Ranking nanobody variants against the Nudix domain of NDX-8

A lone tryptophan sits on a strand of the target, just beyond a loop rich in proline and hydrophobic side chains. The target is the Nudix hydrolase domain of NDX-8, a peroxisomal coenzyme A diphosphatase from Caenorhabditis elegans, and the binder is a 119-residue nanobody. Every structure and binding outcome here is computed rather than measured.

Target sequence: EQDAGVLILLHDDGSEKLKVLLCVRSRQLRRHPGEVCFPGGMMDDEDGQNVRRTAIREAYEEVGVNENDDYLVLGNLPAFRARFGVLIHPTVALLRRPPTFVLSIGEVESIFWIPLSQFLEDTHHSTFLIDEFYMV

Starting nanobody: ELQLVESGGGLVQAGGSLTVSCAASGDGQHNLKSGWSRQAPGKERELVAEIRSDSNINYADTVKGRFTISRDNAKNTLYLQMNSLKPEDTAMYYCAAQQSVMGDSELHWGQGTQVTVSG

A model of the two together, with the target as the first chain:
């Protein structure tokens, strides 16, 4: 069973709606090119079996955001099973300030913010959507 | 509007060297993070080299040790030095650069510069 970490990065921009950061996967990737996902990826040996470290590391590599400088971790949500037997471990964080994003050309085509409420409404309580937003 | 212009492509003999460059101009962010991809005839575009968020450089396995990416921030220009060129390196070379607007961000691509390596 494989473990992956994702960062659910939230932003309160004063509009009374929390927003969540999403990525469009690079067209150059073998798996799920051009699909929408959270920043994240598979656990690596350097993460020491710590799924929060996985989420933080992958977000830094993919979109250039730094823990404590750019955001504060609020906690983790329960893991859930995605396609191909991957267990997804979400780490929830709150943006402290507008960051300067640095995108990995090999992994990320673009990023965007969407109101959290709209994101949840658009998912329509679908396991299919969860599979579409995770990197396996 | 951000514009990316690649230059320096051309015909070169196998074993030779060539430097391609990518100049960024126009409105937008000028402290750009960027990289190079290439597309050979009949093939998908593939990553060649990139400068990652921690300033570490990532190279495709096929070019490691032969290609060097660098950036002159004062000139907003990205370079790719290509040494020990092989016919398999023949491709259209595209630069990409990040533009950030109000928290959203996306990659922009140039029109490409052709590199042709003859045996």
């Amino acid at each position: 069973e494989q473990d992956a970490g994702v960062l659910i990065l939230l932003h309160d921009d004063g509009s009374e709606k929390l927003k969540v950061l999403l990525c469009v996967r690079s067209r150059q990737l073998r798996r799920h090119p051009g699909e929408v996902c959270f920043p994240g990826g598979m656990m690596d040996d350097e993460d020491g079996q710590n799924v929060r470290r996985t989420a933080i590391r992958e977000a830094y590599e993919e979109v250039g955001v730094n823990e404590n400088d750019d955001y504060l971790v609020l906690g983790n949500l329960p893991a859930f099973r995605a396609r191909f037997g991957v267990l997804i471990h979400p780490t929830v964080a709150l943006l402290r300030r507008p960051p300067t994003f640095v995108l990995s050309i090999g992994e990320v085509e673009s990023i965007f913010w969407i109101p959290l409420s709209q994101f949840l409404e658009d998912t329509h309580h679908s396991t299919f959507l969860i599979d579409e937003f995770y990197m396996v | 509007e951000l514009q990316l212009v690649e230059s320096g492509g051309g015909l070169v003999q196998a074993g030779g060297s060539l430097t391609v460059s990518c100049a960024a101009s126009g409105d937008g962010q000028h402290n750009l993070k960027s990289g190079w991809s290439r597309q050979a005839p009949g093939k998908e575009r593939e990553l060649v080299a990139e400068i990652r968020s921690d300033s570490n450089i990532n190279y495709a396995d096929t070019v490691k040790g032969r290609f060097t990416i660098s950036r002159d921030n004062a000139k907003n220009t990205l370079y790719l030095q290509m040494n020990s060129l092989k016919p398999e390196d023949t491709a259209m070379y595209y630069c990409a650069a990040q533009q950030s607007v109000m928290g959203d961000s996306e990659l922009h691509w140039g029109q490409g510069t052709q590199v042709t390596v003859s045996g």

Numbering runs sequentially along each chain, not by an antibody scheme. Each trial makes one or more substitutions in the parent sequence, meaning the best binder so far, and is judged against it. The starting design has no reliably predicted position on the target.

Trial 1. S105K, in CDR3, is predicted to bind worse than the parent sequence. A small polar side chain becomes long and positively charged, but neither version docks convincingly, so no contact explains the loss. S105 stays.

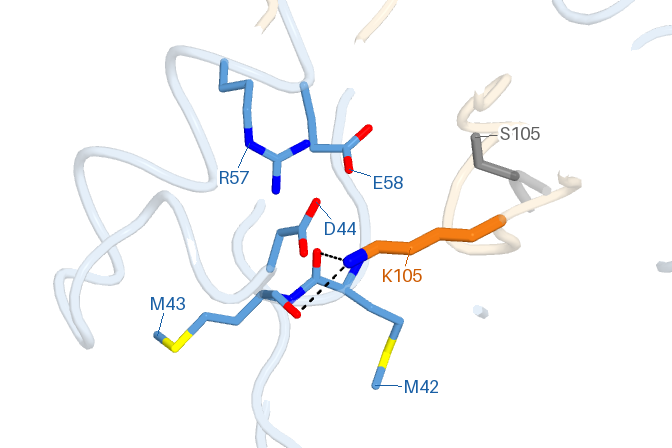
S105K near target M42, D44, R57 and E58, with the old side chain in gray, the new one in orange and target residues in blue. The close-ups each come from a single predicted structure, whose polar contacts are dashed; the text counts only contacts that most of the models share.

Trial 2. The bottom line on Q98R, also in CDR3, is poorer predicted binding. Arginine replaces a neutral amide with a longer, charged group. With both poses uncertain, the cause remains open, and Q98 stays.

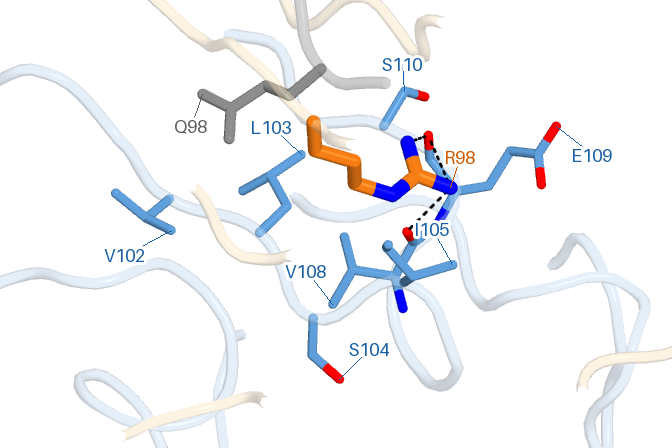
Q98R beside target L103, S104, I105 and E109.

Trial 3. Swap in S105G+L107I and the binder is expected to bind much like the parent sequence. Glycine allows CDR3 more flexibility, while isoleucine moves a hydrophobic branch closer to the backbone. The placement is still unreliable, and neither substitution is kept.

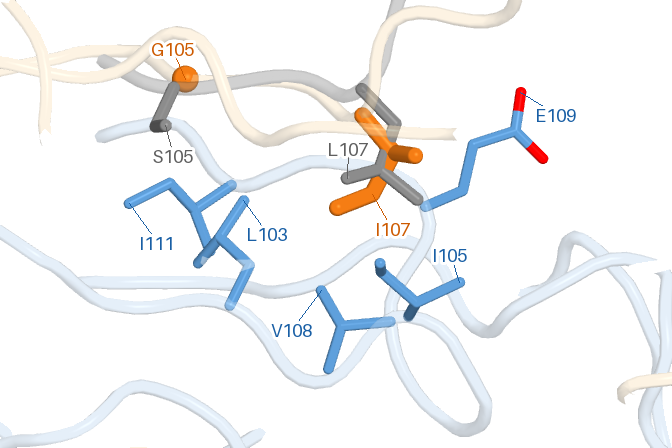
S105G+L107I with target L103, I105, E109 and I111.

Trial 4. With L107H, the binder may well hold the target less tightly, according to the prediction. A greasy CDR3 side chain becomes a polar ring, though without a trustworthy pose its partners are unknown. L107 stays.

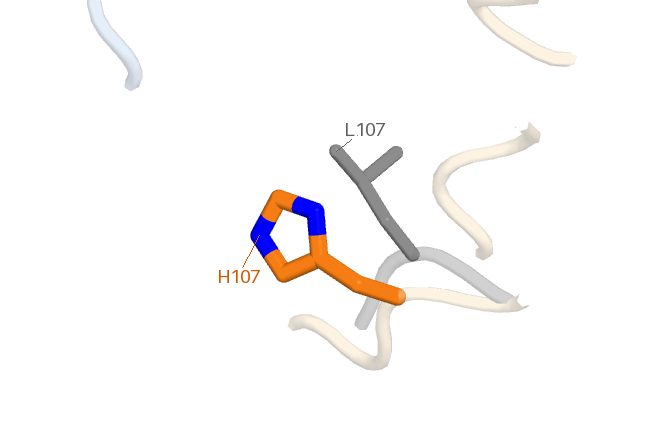
L107H, with no target residue near enough to draw.

Trial 5. E50F, in CDR2, ranks below the parent sequence in predicted binding. It trades a negative charge for an aromatic ring. The docking is too uncertain to say which half of that trade matters, and E50 stays.

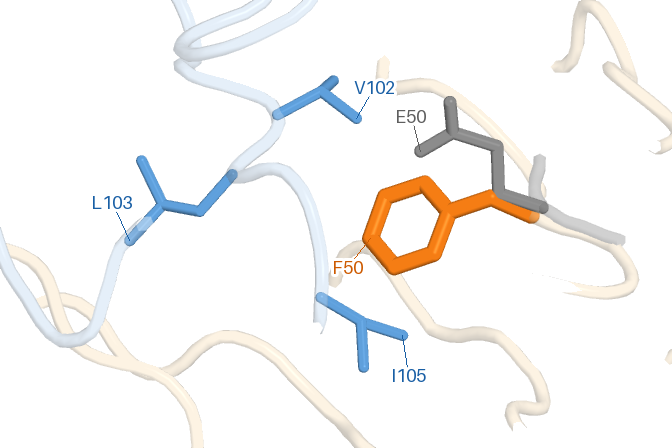
E50F near target V102, L103 and I105.

Trial 6. For G35I, in CDR1, the computed verdict is poorer binding. A branched side chain in place of glycine could crowd the nanobody's own fold, but there are no dependable contacts to offer an explanation. The starting design remains the parent sequence.

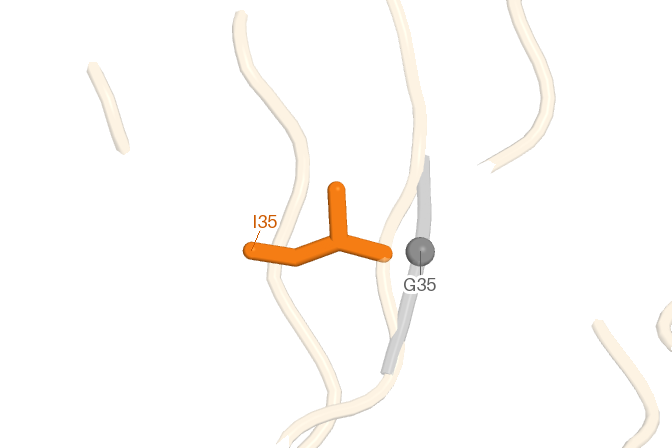
G35I, with no target residue within drawing range.

Trial 7. Swap in D54Q+E106Q and the nanobody ends up a stronger predicted binder. Two acids become neutral amides, and a credible pose appears. In CDR3, Q106 rests against target S110, while Q54 in CDR2 finds no consistent partner. Removing negative charge near target E109 may help, but the substitutions come together, so neither can take the credit alone. Both are carried forward.

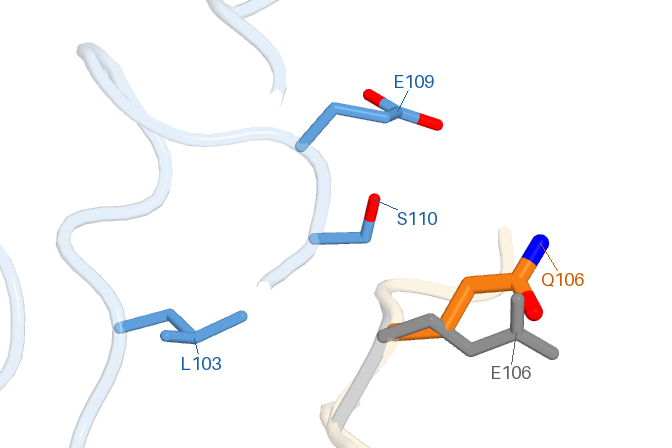
E106Q with target L103, E109 and S110.

Trial 8. With N58R, the modelled binder may well bind just as before. N58 in CDR2 has no lasting contact with the target, and arginine only grazes target E61. Opposite charges apparently gain little from so marginal an encounter. N58 stays.

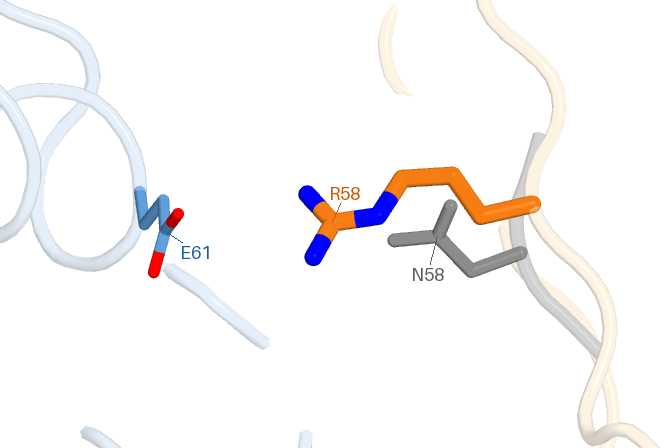
N58R near target E61.

Trial 9. G103M, in CDR3, is predicted to bind far better than the parent sequence. Glycine only brushes target F101, I111 and W113. Methionine nestles among target H11, P98, P99, F101 and W113, and a backbone hydrogen bond to W113 forms. Its flexible, nonpolar side chain probably fills a ring-lined hollow that glycine leaves empty. M103 is carried forward.

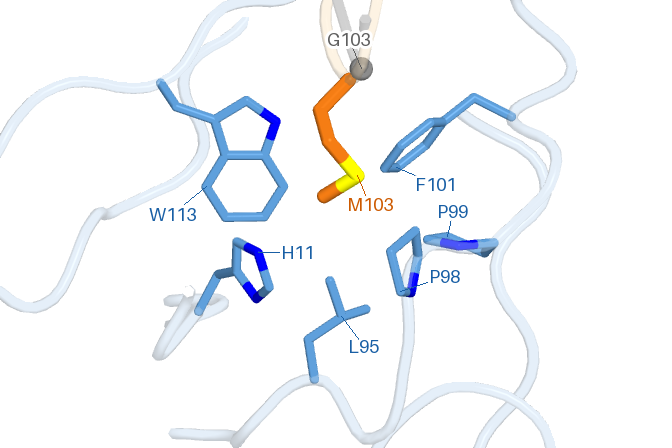
G103M among target H11, P98, P99, F101 and W113.

Trial 10. The bottom line on D104N is improved predicted binding. Both versions of this CDR3 residue lie against target F112, so the contacts alone do not explain the gain. A neutral amide may be easier to accommodate beside an aromatic ring than a carboxylate, which strongly prefers water. N104 joins the parent sequence.

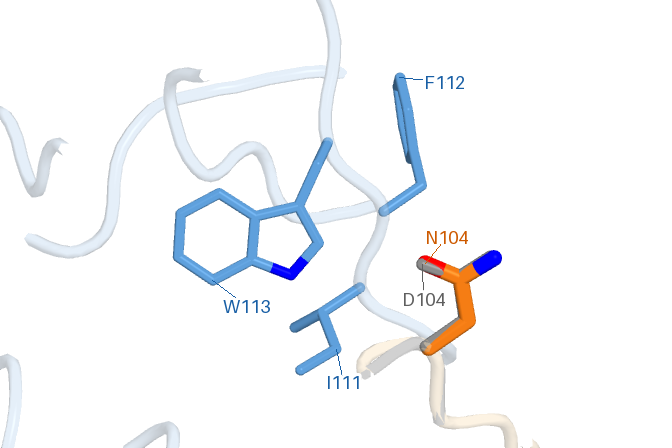
D104N beside target I111, F112 and W113.

Trial 11. Swap in Q98L and the predicted binding ends up far weaker. Glutamine leans on target L103 and hydrogen-bonds to the backbone of target F101 and L103. Leucine keeps the packing but cannot make those bonds. Elsewhere, binder R52 loses its bond to the target V102 backbone, binder N56 its bond to target Y60, and binder L107 its contact with target L103. The amide seems to steady the wider interface, and Q98 stays.

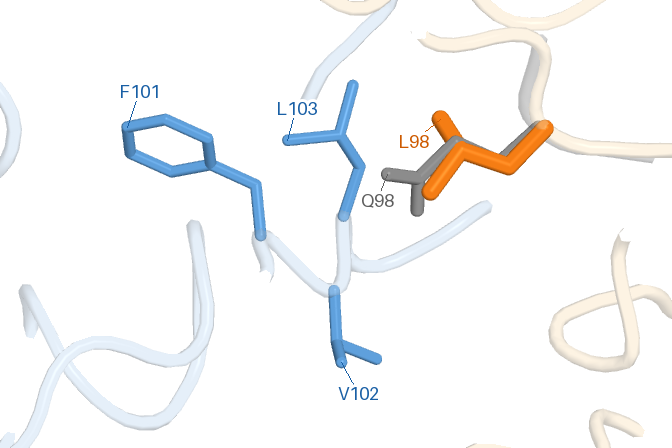
Q98L against target F101, V102 and L103.

Trial 12. With S34W, in CDR1, the prediction is that the binder may well bind far less tightly. Serine and tryptophan both merely skim target I105, so the contacts leave the drop unexplained. The large ring might disturb neighboring binder residues. S34 stays.

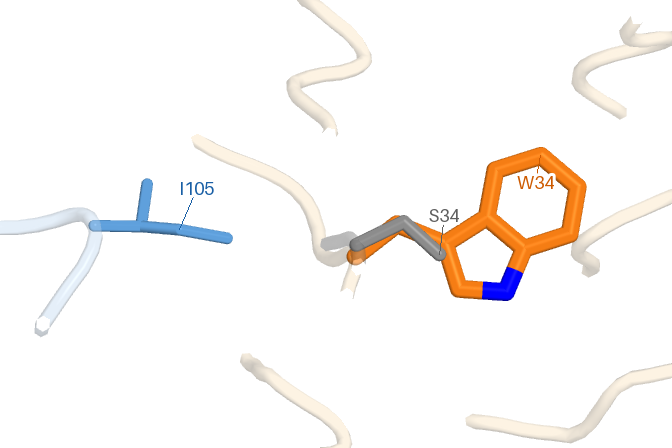
S34W near target I105.

Trial 13. Q98R, now made in the current parent sequence, is predicted to bind far worse. Arginine contacts target L103 and I105 and bonds to the backbone of target S104, V108 and E109, in place of glutamine's bonds to F101 and L103. The pose shifts: binder K33, L47 and E50 gain contacts with target Y60, G106 and S104, respectively. Meanwhile, binder R45 leaves target Q28, and binder R52 loses its bonds to the backbone of target Y60 and E61. The new contacts apparently cannot make up for those displaced, so Q98 stays.

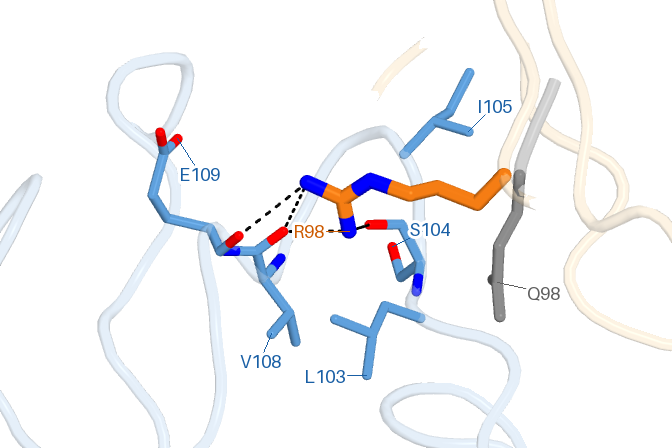
Q98R with target L103, S104, I105, V108 and E109.

Trial 14. For M103F, the computed verdict is much poorer binding. Phenylalanine still touches target H11 and P98 and keeps the backbone bond to W113, but loses methionine's packing against P99 and W113. A rigid ring probably cannot follow the contours of this hollow as a flexible chain does. M103 stays.

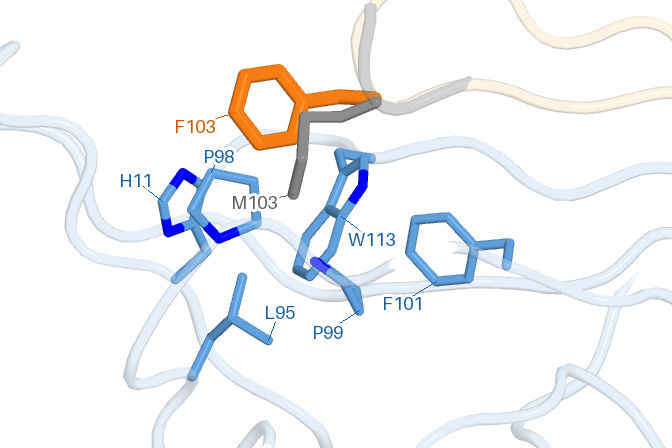
M103F among target H11, P98, P99 and W113.

Trial 15. Swap in R52Y, in CDR2, and the nanobody is expected to bind more strongly. Tyrosine keeps the packing against target V102 while giving up arginine's bonds to the backbone of target Y60, E61 and V102. Binder K33 now bonds to the target L103 backbone and rests on target I105, and binder W109 bonds to target E109. Contacts from binder N56 to target Y60 and from binder S105 to target L103 disappear. The benefit may be indirect, with neighboring residues settling better against the target loop. Y52 is carried forward.

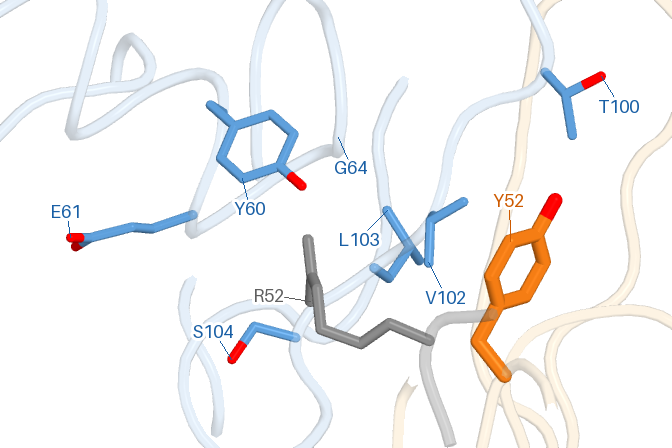
R52Y with target Y60, E61, V102 and L103.

Trial 16. With S34G, the modelled binder may well hold the target much more weakly. Like serine, glycine scarcely reaches target I105, but its surroundings change. Binder K33 loses its contacts with target L103 and I105, and binder Q98 stops packing against L103. Binder Y52 gains bonds to the backbone of those two target residues, and binder S105 regains contact with L103. Since tryptophan also fares badly here, serine may be the size that keeps its neighbors in place. S34 stays.

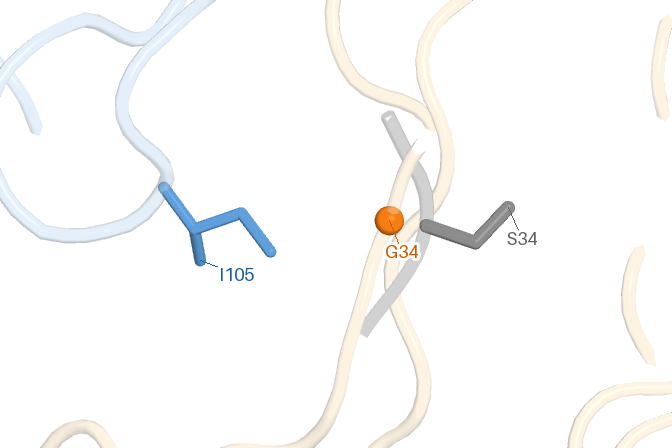
S34G near target I105.

Trial 17. Q98F ranks far below the parent sequence in predicted binding. The ring spreads over target L103, S104 and I105 but forfeits the hydrogen bonds to the target backbone. Binder L107 also loses contact with target L103, and binder W109 loses its bond to target E109. Leucine, arginine and phenylalanine all give up the bonds to target F101 and L103, which suggests that these matter more than extra packing. Q98 stays.

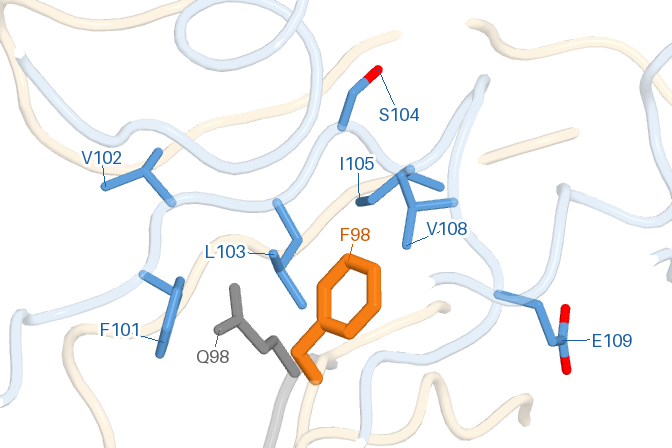
Q98F beside target F101, L103, S104 and I105.

The best design of the series is the one from trial 15, carrying R52Y+D54Q+G103M+D104N+E106Q. It is predicted to bind far better than the starting nanobody, and its interface is modelled with confidence.

Final sequence: ELQLVESGGGLVQAGGSLTVSCAASGDGQHNLKSGWSRQAPGKERELVAEIYSQSNINYADTVKGRFTISRDNAKNTLYLQMNSLKPEDTAMYYCAAQQSVMMNSQLHWGQGTQVTVSG

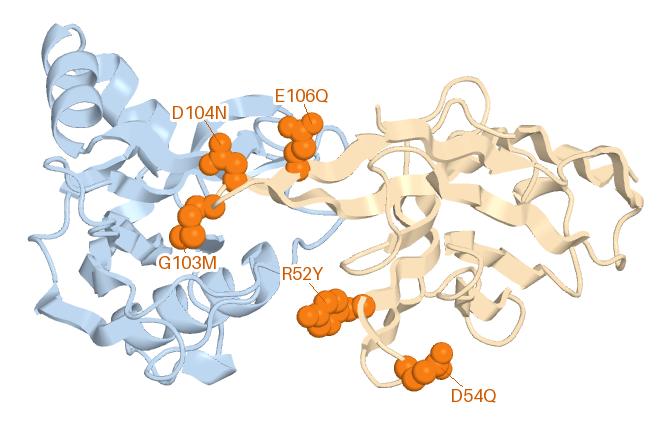
The whole final complex, with the target in pale blue, the binder in pale orange and the side chains that differ from the start as orange spheres.

The predictions favor a binder whose CDR3 runs along the target strand from E109 to W113. Binder S105 and L107 pair backbone to backbone with target I111 and E109. Position 103 does best with flexible, hydrophobic methionine reaching among target H11, P98, F101 and W113. A neutral amide suits position 104 against target F112, and perhaps 106 against target S110, although that substitution is tested only alongside D54Q.

Along the target loop, the predictions favor glutamine at binder position 98, bonding to the backbone of target F101 and L103, and tyrosine over arginine at 52, against target V102. Target I105 is surrounded by binder K33, L47, E50, A96, L107 and W109, with a small serine preferred nearby at 34. The binder's framework residues S37 and R45 add contacts with target Q28.

The computed rankings argue against replacing the amide at 98 with a hydrophobic or positively charged side chain, using glycine or phenylalanine at 103, and either removing or greatly enlarging the side chain at 34. G35I, E50F, S105K and L107H are also disfavored, though that evidence comes from designs with uncertain poses.